# A nanobody against a DinB-like protein

The target, a bacterial DinB-like domain-containing protein: MTWRPVEGMLTLGQLVRHLAQAEMMCQEVVKGHWDLKQLLAVRRDLDLIEATGPAENLMAELALLEVTHRETLELLGTLTDEDLARSMNGLAGRVTLYDVILGLCEHEAHHRGQIVAYLRMLGIEHLSPWGF

The starting binder, a 122-residue nanobody: QVQLVESGGGLVQAGGSLRLSCAASGSGFIVRHMGWYRQAPGKQRELVAVISGSGITAYADSVEGRSTISSDNAKNTVYLQLSSLKPEDTAVYYCNALVLLRGGGIIFYGYWGQGTQVTVSS

The two are predicted to dock like this:
């Protein structure tokens, strides 16, 4: 999985790894280890390809994402309404943990569209982005 | 930095069982996930099982119900118990670990073992 549409874009394997990494980082914010501003400051300093690392085995990346996502769901299932209302520093002011979690969902939807575009460029049959 | 030491491969009769183990050694890392992959002659390397640091597991369909992955986090060691072995399970089995290196990066690094041969005779 070393194919990419143009130089400077992620490969398909790197895209899947990137989704898993985003969930792992969100888990750290949920646990209170980082706030959103701290997390985003770290990412702004890294080249995107370097930040996602090598991802040469797509099935390995899919397994990583599956396990990571199940960890995320278990962690989110422990949150109370009070937890979700907790505020923290964002880039443009205060945000809630709820806002961070919604941002993760939006991030996934964005990259799901990108994955579908990659599959279409490669001529690979796929389910619609709506699951059917 | 990180080394994976595998053991437990070998020759086994169909219907038998085998336990593979893999230890991650070194310093300056935190293991996030460990797993087992296999590659049969003429086939692509495929996932067998993966386990997270919190104990969440996933299995390939081909081994679900016949395999158990487990970990000893104090030893950074993962185990794969294979049972009801079939000739189709013959492959080189590879340990994989994803780690976070100390020093603050958000990049996960993947390490692979050298592989251990599992041969199932009929």
């Amino acid at each position: 999985m070393t194919w990419r549409p143009v130089e400077g874009m992620l490969t398909l394997g790197q895209l899947v790894r990137h989704l898993a990494q985003a969930e792992m980082m969100c888990q750290e914010v949920v646990k209170g280890h980082w706030d959103l501003k701290q997390l985003l400051a770290v990412r702004r300093d890294l080249d995107l390809i370097e930040a996602t690392g090598p991802a040469e085995n797509l099935m390995a990346e899919l397994a990583l994402l599956e396990v990571t996502h199940r960890e995320t769901l278990e962690l989110l299932g422990t949150l109370t309404d009070e937890d979700l209302a907790r505020s923290m520093n964002g880039l443009a002011g205060r945000v809630t943990l709820y806002d961070v979690i919604l941002g993760l969902c939006e991030h996934e939807a964005h990259h799901r569209g990108q994955i579908v575009a990659y599959l279409r460029m490669l001529g690979i049959e796929h389910l619609s982005p709506w699951g059917f | 930095q990180v080394q994976l030491v595998e053991s437990g491969g070998g020759l086994v009769q169909a219907g038998g069982s085998l336990r593979l183990s893999c230890a991650a050694s070194g310093s300056g890392f935190i293991v996030r996930h460990m797993g087992w992959y296999r590659q049969a002659p003429g086939k692509q390397r495929e996932l067998v099982a993966v386990i997270s640091g919190s104990g969440i597991t996933a299995y390939a369909d081909s081994v679900e119900g016949r395999s158990t992955i487990s970990s000893d986090n104090a030893k950074n060691t993962v185990y794969l118990q294979l049972s009801s072995l079939k000739p189709e399970d013959t492959a080189v089995y590879y340990c994989n670990a994803l780690v976070l290196l100390r020093g603050g990066g958000i990049i996960f690094y993947g390490y692979w073992g050298q592989g251990t041969q599992v041969t199932v005779s009929s």

The site lay mainly on target helices, where hydrophobic Met24, Leu64 and Val67 sat among charged Glu28, Lys31, Arg70 and Glu71, with Trp34 on a neighboring loop. The nanobody met it with all three binding loops, CDR1 to CDR3, and part of its framework. Residues are numbered sequentially along each chain, not by an antibody convention.

Every structure here, and every gain, loss or tie, was computed rather than measured. Each trial made substitutions in the best binder so far, called the working design.

## The Trp34 patch and the Ala63–Val67 helix face

Trial 1 made I106M in CDR3, and the predicted hold on the target was neither tighter nor looser. Binder Ile106 had rested on target Met25, Trp34 and Val42. The unbranched methionine kept Trp34 and reached Gln38 and Leu39 instead, apparently an even exchange. The starting binder remained the working design.

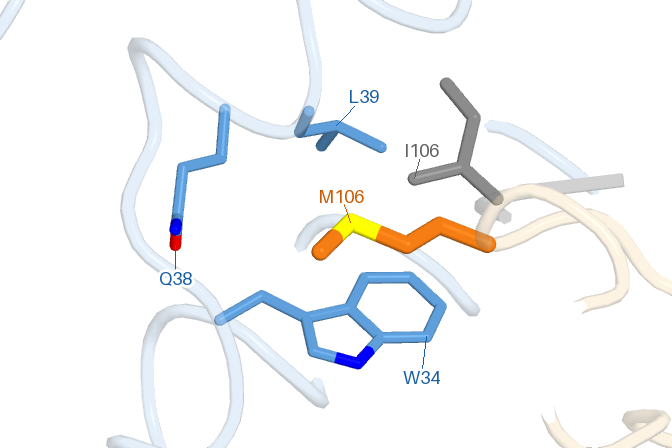
I106M near target Trp34, Gln38 and Leu39, with the old binder overlaid on the new pose (old side chain gray, new orange, target residues blue). Throughout, dashed lines are the polar contacts of just the one model drawn; only those that persist from model to model count as bonds in the text.

In trial 2, the V50Y/I56A/I106L variant was predicted to perform far worse than the working design and was dropped. Binder Val50 had lain against target Ala63, Ile56 against Val67, Arg70 and Glu71, and Ile106 against the Trp34 patch. No reliable pose emerged. Crowding at position 50 or lost packing at 56 was plausible, but neither was tested separately.

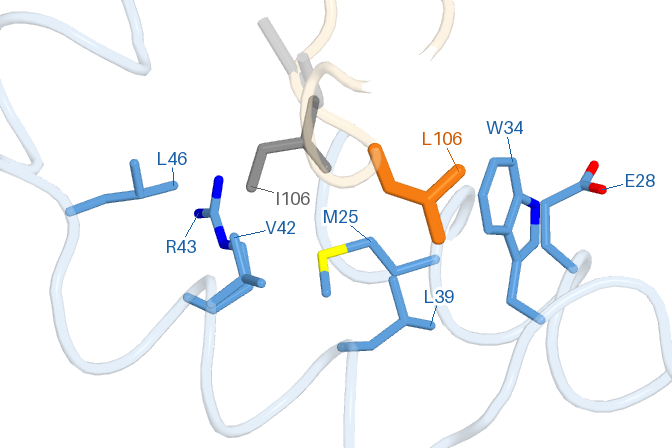
I106L with target Met25, Trp34, Leu39 and Val42.

For trial 3, the model suggested that A58W in CDR2 left affinity higher than before. Binder Ala58 had only grazed target Glu66 and Val67, whereas tryptophan packed against Ala63 and Val67. Its broad ring probably covered nonpolar helix surface that a methyl group could scarcely reach. Trp58 entered the working design.

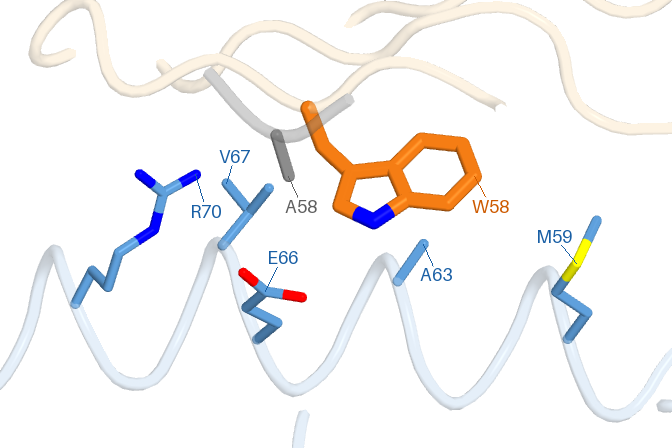
A58W with target Ala63, Glu66 and Val67.

Upon R32Y/W58Y in trial 4, modeling suggested that the binder lost much of its affinity. In CDR1, Arg32 had formed salt bridges with target Glu28 and Glu71, hydrogen-bonded to Gln27 and leaned on Met24. The variant removed that charge and shrank the ring at position 58. It could not be placed confidently on the target, and both substitutions were discarded.

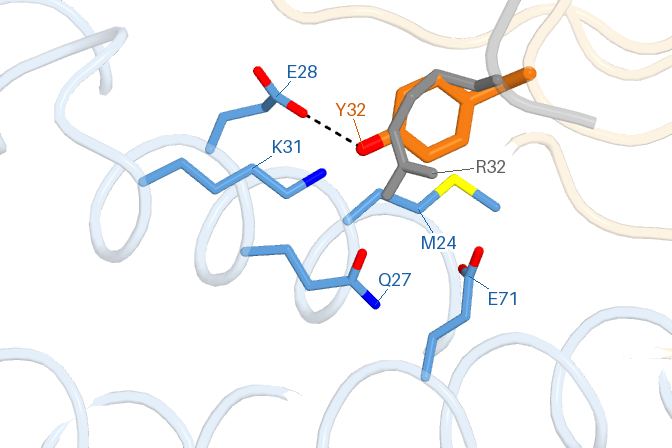
R32Y with target Met24, Gln27, Glu28 and Glu71.

## CDR3 along Met24, Trp34 and Leu46

Trial 5 introduced I107T, with no appreciable effect on the predicted hold. Binder Ile107 had packed against target Leu46, while the smaller, polar threonine merely brushed Leu46 and Ala51. That packing seemed dispensable, and the working design stayed as it was.

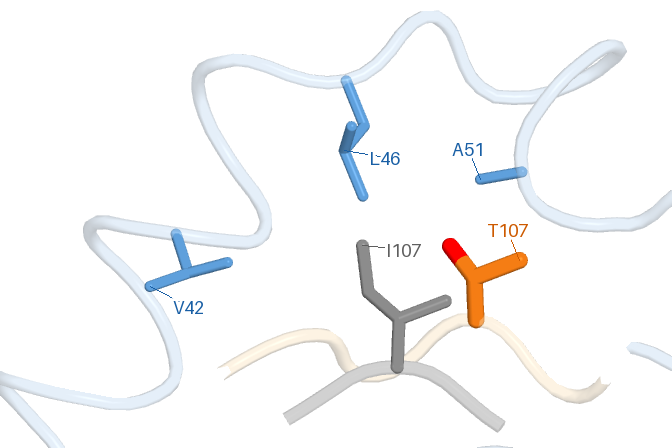
I107T with target Val42, Leu46 and Ala51.

The L100V variant of trial 6 performed on par with the working design in the predictions. Binder Leu100 had lain on target Trp34, but the shorter valine found no lasting partner, and binder Trp58 also slipped off target Val67. Neither contact appeared essential. Leucine was retained.

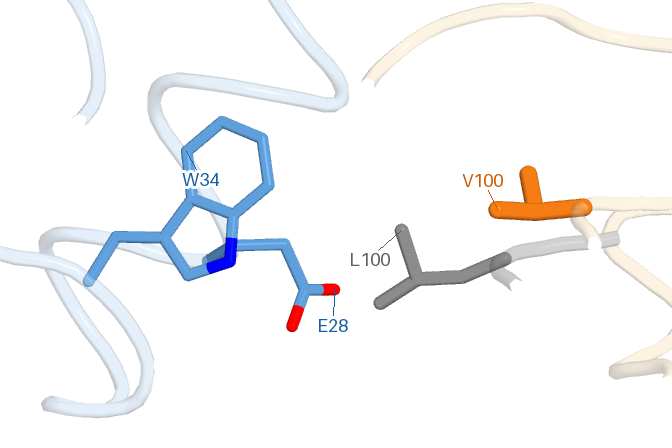
L100V with target Glu28 and Trp34.

In trial 7, the model suggested that F108L left affinity where it was. Binder Phe108 had covered target Met24 and Met25. Leucine kept only Met24, a contact that binder Leu98 now lost. A smaller hydrophobic group evidently could serve here, but it offered no advantage and was not adopted.

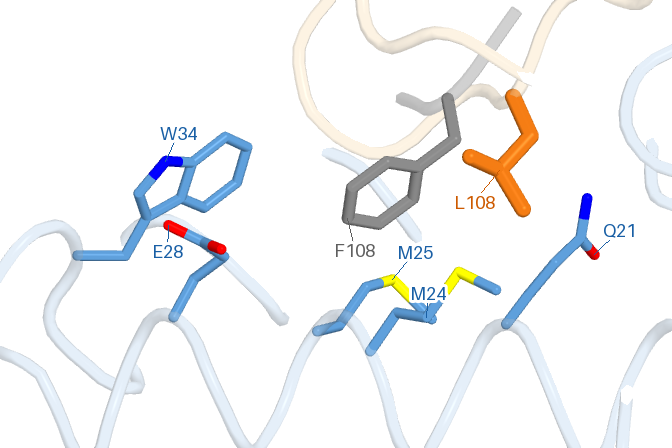
F108L with target Gln21, Met24 and Met25.

Trial 8 repeated I106M, now alongside Trp58, and modeling suggested that the binder gained affinity. Here Ile106 had touched target Trp34, Leu39 and Val42, while methionine lay on Trp34, Gln38 and Leu39. Its flexible chain may have fitted this patch better, but these were its partners in trial 1 too, so contacts did not explain the different outcome. Met106 was carried forward.

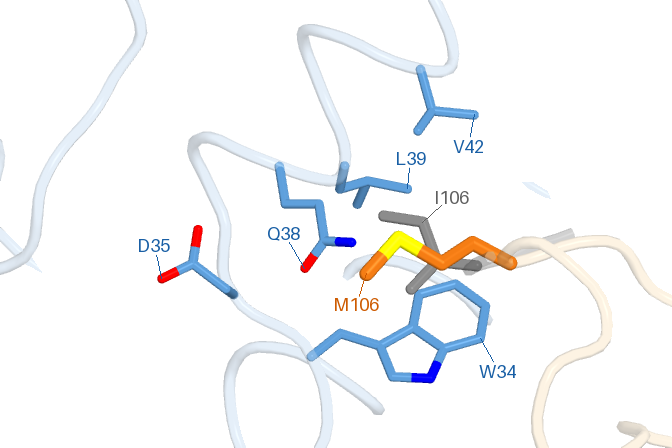
I106M with target Trp34, Gln38, Leu39 and Val42.

Trial 9 combined L100W/I107T, and the predicted hold was looser. Binder Trp100 packed on target Trp34 as leucine had, position 107 traded a faint contact with Trp34 for faint ones with Leu46 and Ala51, and binder Phe108 lost target Met25. Since I107T had been neutral in an earlier background, the bulky tryptophan was the likelier, though unproven, cause. The pair was rejected.

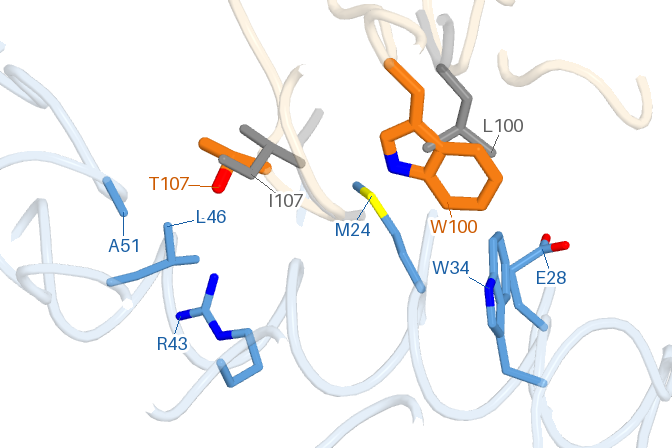
L100W/I107T with target Trp34, Leu46 and Ala51.

## The margins of the site

In trial 10, the T57Y/I107T/G110Y variant was predicted to perform better than the working design. Binder Gly110 had lacked a steady partner, but tyrosine packed against target Arg17 and hydrogen-bonded to Gln21, using both its ring and its polarity. Position 57 kept its backbone hydrogen bond to target Arg70, Thr107 remained peripheral, and binder His33 gained a hydrogen bond to target Glu71. Tyr110 offered the most visible explanation, although no variant isolated it. All three substitutions were kept.

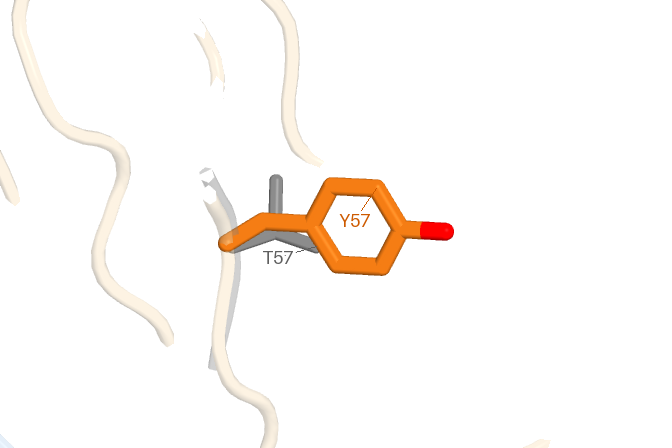
T57Y, with no target residue close enough to be drawn.

For G53N in trial 11, the model suggested unchanged affinity. Asparagine in CDR2 only skimmed target Glu71, as glycine had, so its amide seemed to find nothing useful to do. The working design kept glycine.

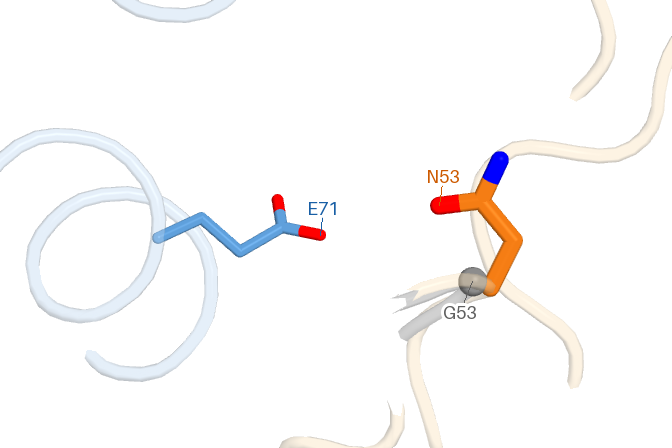
G53N with target Glu71.

Upon L100E in trial 12, modeling suggested that the binder retained its affinity. Leucine had packed on target Glu28 and Trp34. Glutamate kept the Trp34 packing and added a hydrogen bond to it, but brought negative charge near Glu28. Elsewhere, binder Trp58 gained a hydrogen bond to target Glu66, and binder Tyr110 lost its bond to Gln21. These effects may have canceled, and the substitution was not kept.

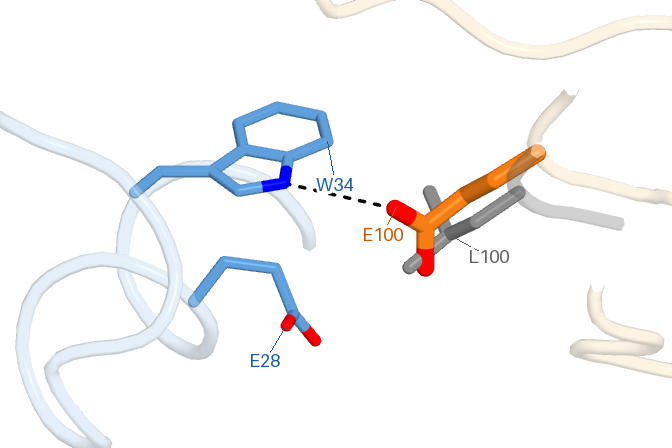
L100E with target Glu28 and Trp34.

## Around Glu28, Glu71 and Met24

Trial 13 made R32L/L98V/Y110L, and the predicted hold was far looser. Binder Leu32 only grazed target Met24 and Glu28, without arginine's salt bridges or its hydrogen bond to Gln27. Leu110 scarcely reached target Arg17 and lost Gln21, while Val98 still packed on Met24. The loss of polar contacts at positions 32 and 110 probably mattered, in unknown proportions. The variant was discarded.

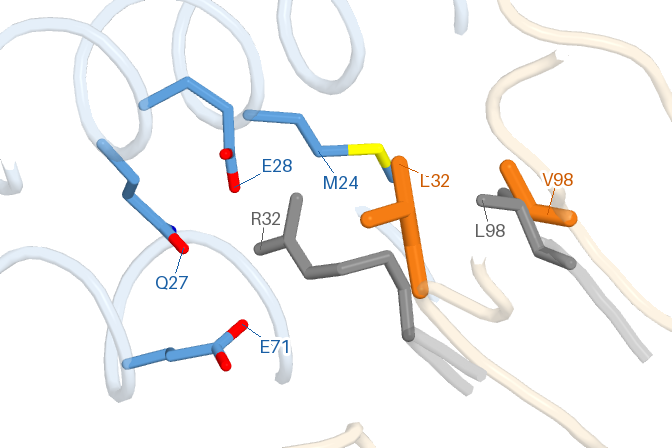
R32L/L98V with target Met24, Gln27, Glu28 and Glu71.

The R32K variant of trial 14 was predicted to perform on par with the working design. Lysine preserved the contacts with target Met24, Gln27 and Glu28 and, like arginine, sat near the positive Lys31. Only the salt bridge to Glu71 disappeared, suggesting that a long cationic side chain reaching Glu28 was sufficient. Arg32 stayed.

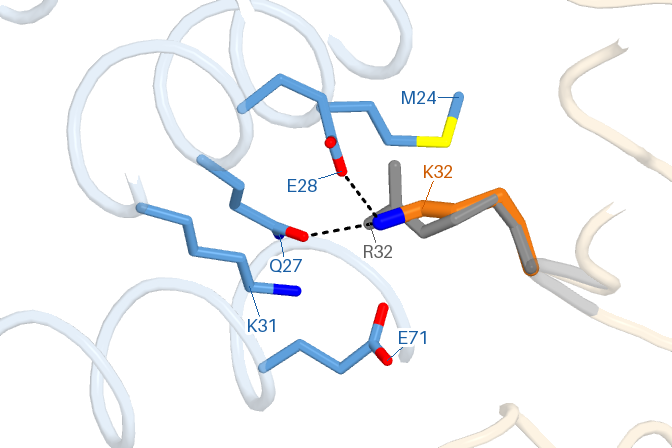
R32K with target Gln27, Glu28, Lys31 and Glu71.

In trial 15, the model suggested that R32W/S52N/W58F left affinity far lower than before. The substitutions removed the charge facing target Glu28, enlarged a serine that had hydrogen-bonded to Glu71, and reduced the ring lying on Ala63 and Val67. No dependable pose remained to show which mattered most, and none was carried forward.

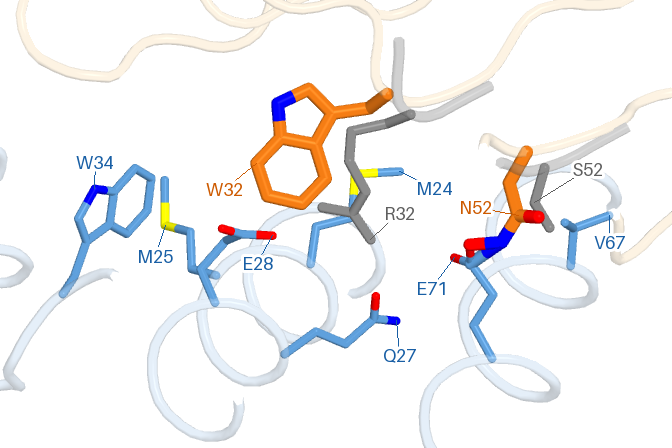
R32W/S52N with target Met24, Glu28 and Glu71.

Upon H33K/G53S in trial 16, modeling suggested that the binder gained affinity. In CDR1, His33 had hydrogen-bonded to target Glu71. Lysine formed a salt bridge there, hydrogen-bonded to Thr68 and packed along Val67 and Thr68. Binder Ser53, like glycine, hardly touched Glu71. Lysine's long hydrocarbon stem and charged tip plausibly suited this mixed surface, though it was not tested alone. Both substitutions joined the working design.

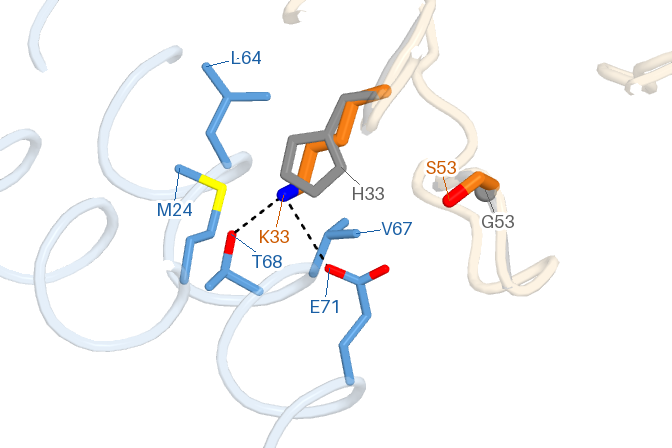
H33K/G53S with target Val67, Thr68 and Glu71.

Trial 17 made Y57F/L100D/F108Y, and the predicted hold was far looser. Binder Asp100 and Tyr108 both lost packing on target Trp34. Binder Arg32 also lost its bonds to target Gln27 and Glu71, and Met106 shifted from Gln38 to Val42. New hydrogen bonds, from the Phe57 backbone to target Arg70 and from Tyr110 to Arg17, did not compensate. Added polarity near Trp34 may have unsettled the interface, although the longer glutamate had been tolerated at position 100. The variant was rejected.

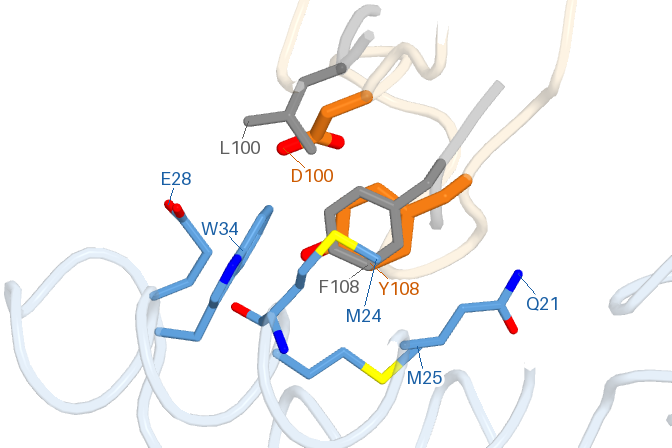
F108Y/L100D with target Met24, Met25, Glu28 and Trp34.

## The complete interface

The best design came from trial 16 and carried H33K/G53S/T57Y/A58W/I106M/I107T/G110Y. It was predicted to bind far better than the starting nanobody, with a confidently modeled interface.

Its sequence: QVQLVESGGGLVQAGGSLRLSCAASGSGFIVRKMGWYRQAPGKQRELVAVISSSGIYWYADSVEGRSTISSDNAKNTVYLQLSSLKPEDTAVYYCNALVLLRGGGMTFYYYWGQGTQVTVSS

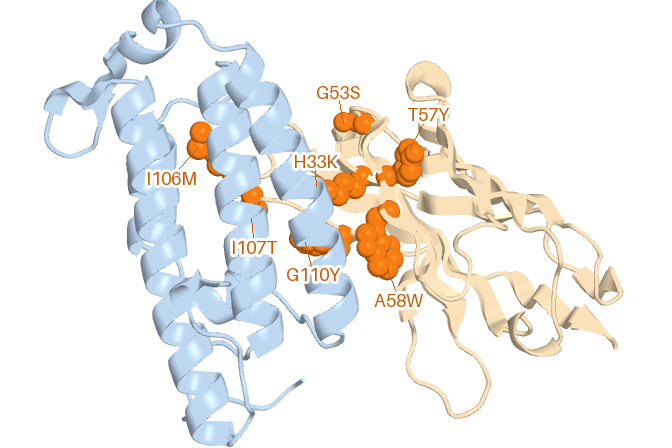
The whole final complex, with the target pale blue, the binder pale orange and side chains differing from the start as orange spheres.

The predictions favored positive charge facing the target's glutamates: arginine or lysine at binder position 32 for Glu28, and lysine at 33 for Glu71, which also accepted hydrogen bonds from binder Ser52 and Ser54. They favored tryptophan at 58 over target Ala63, beside binder Ile56 on Val67. In CDR3, the favored arrangement placed methionine at 106 against the Trp34 patch, a hydrophobic side chain at 108 over Met24, and tyrosine at 110 toward Arg17 and Gln21. Positions 53 and 107 appeared tolerant, and 100 accepted leucine, valine or glutamate.

The predictions argued against uncharged residues at 32, smaller rings at 58, tryptophan or aspartate at 100, tyrosine at 108, and tyrosine at 50 together with alanine at 56. Each warning came from combined substitutions, so none established the cost of a single residue.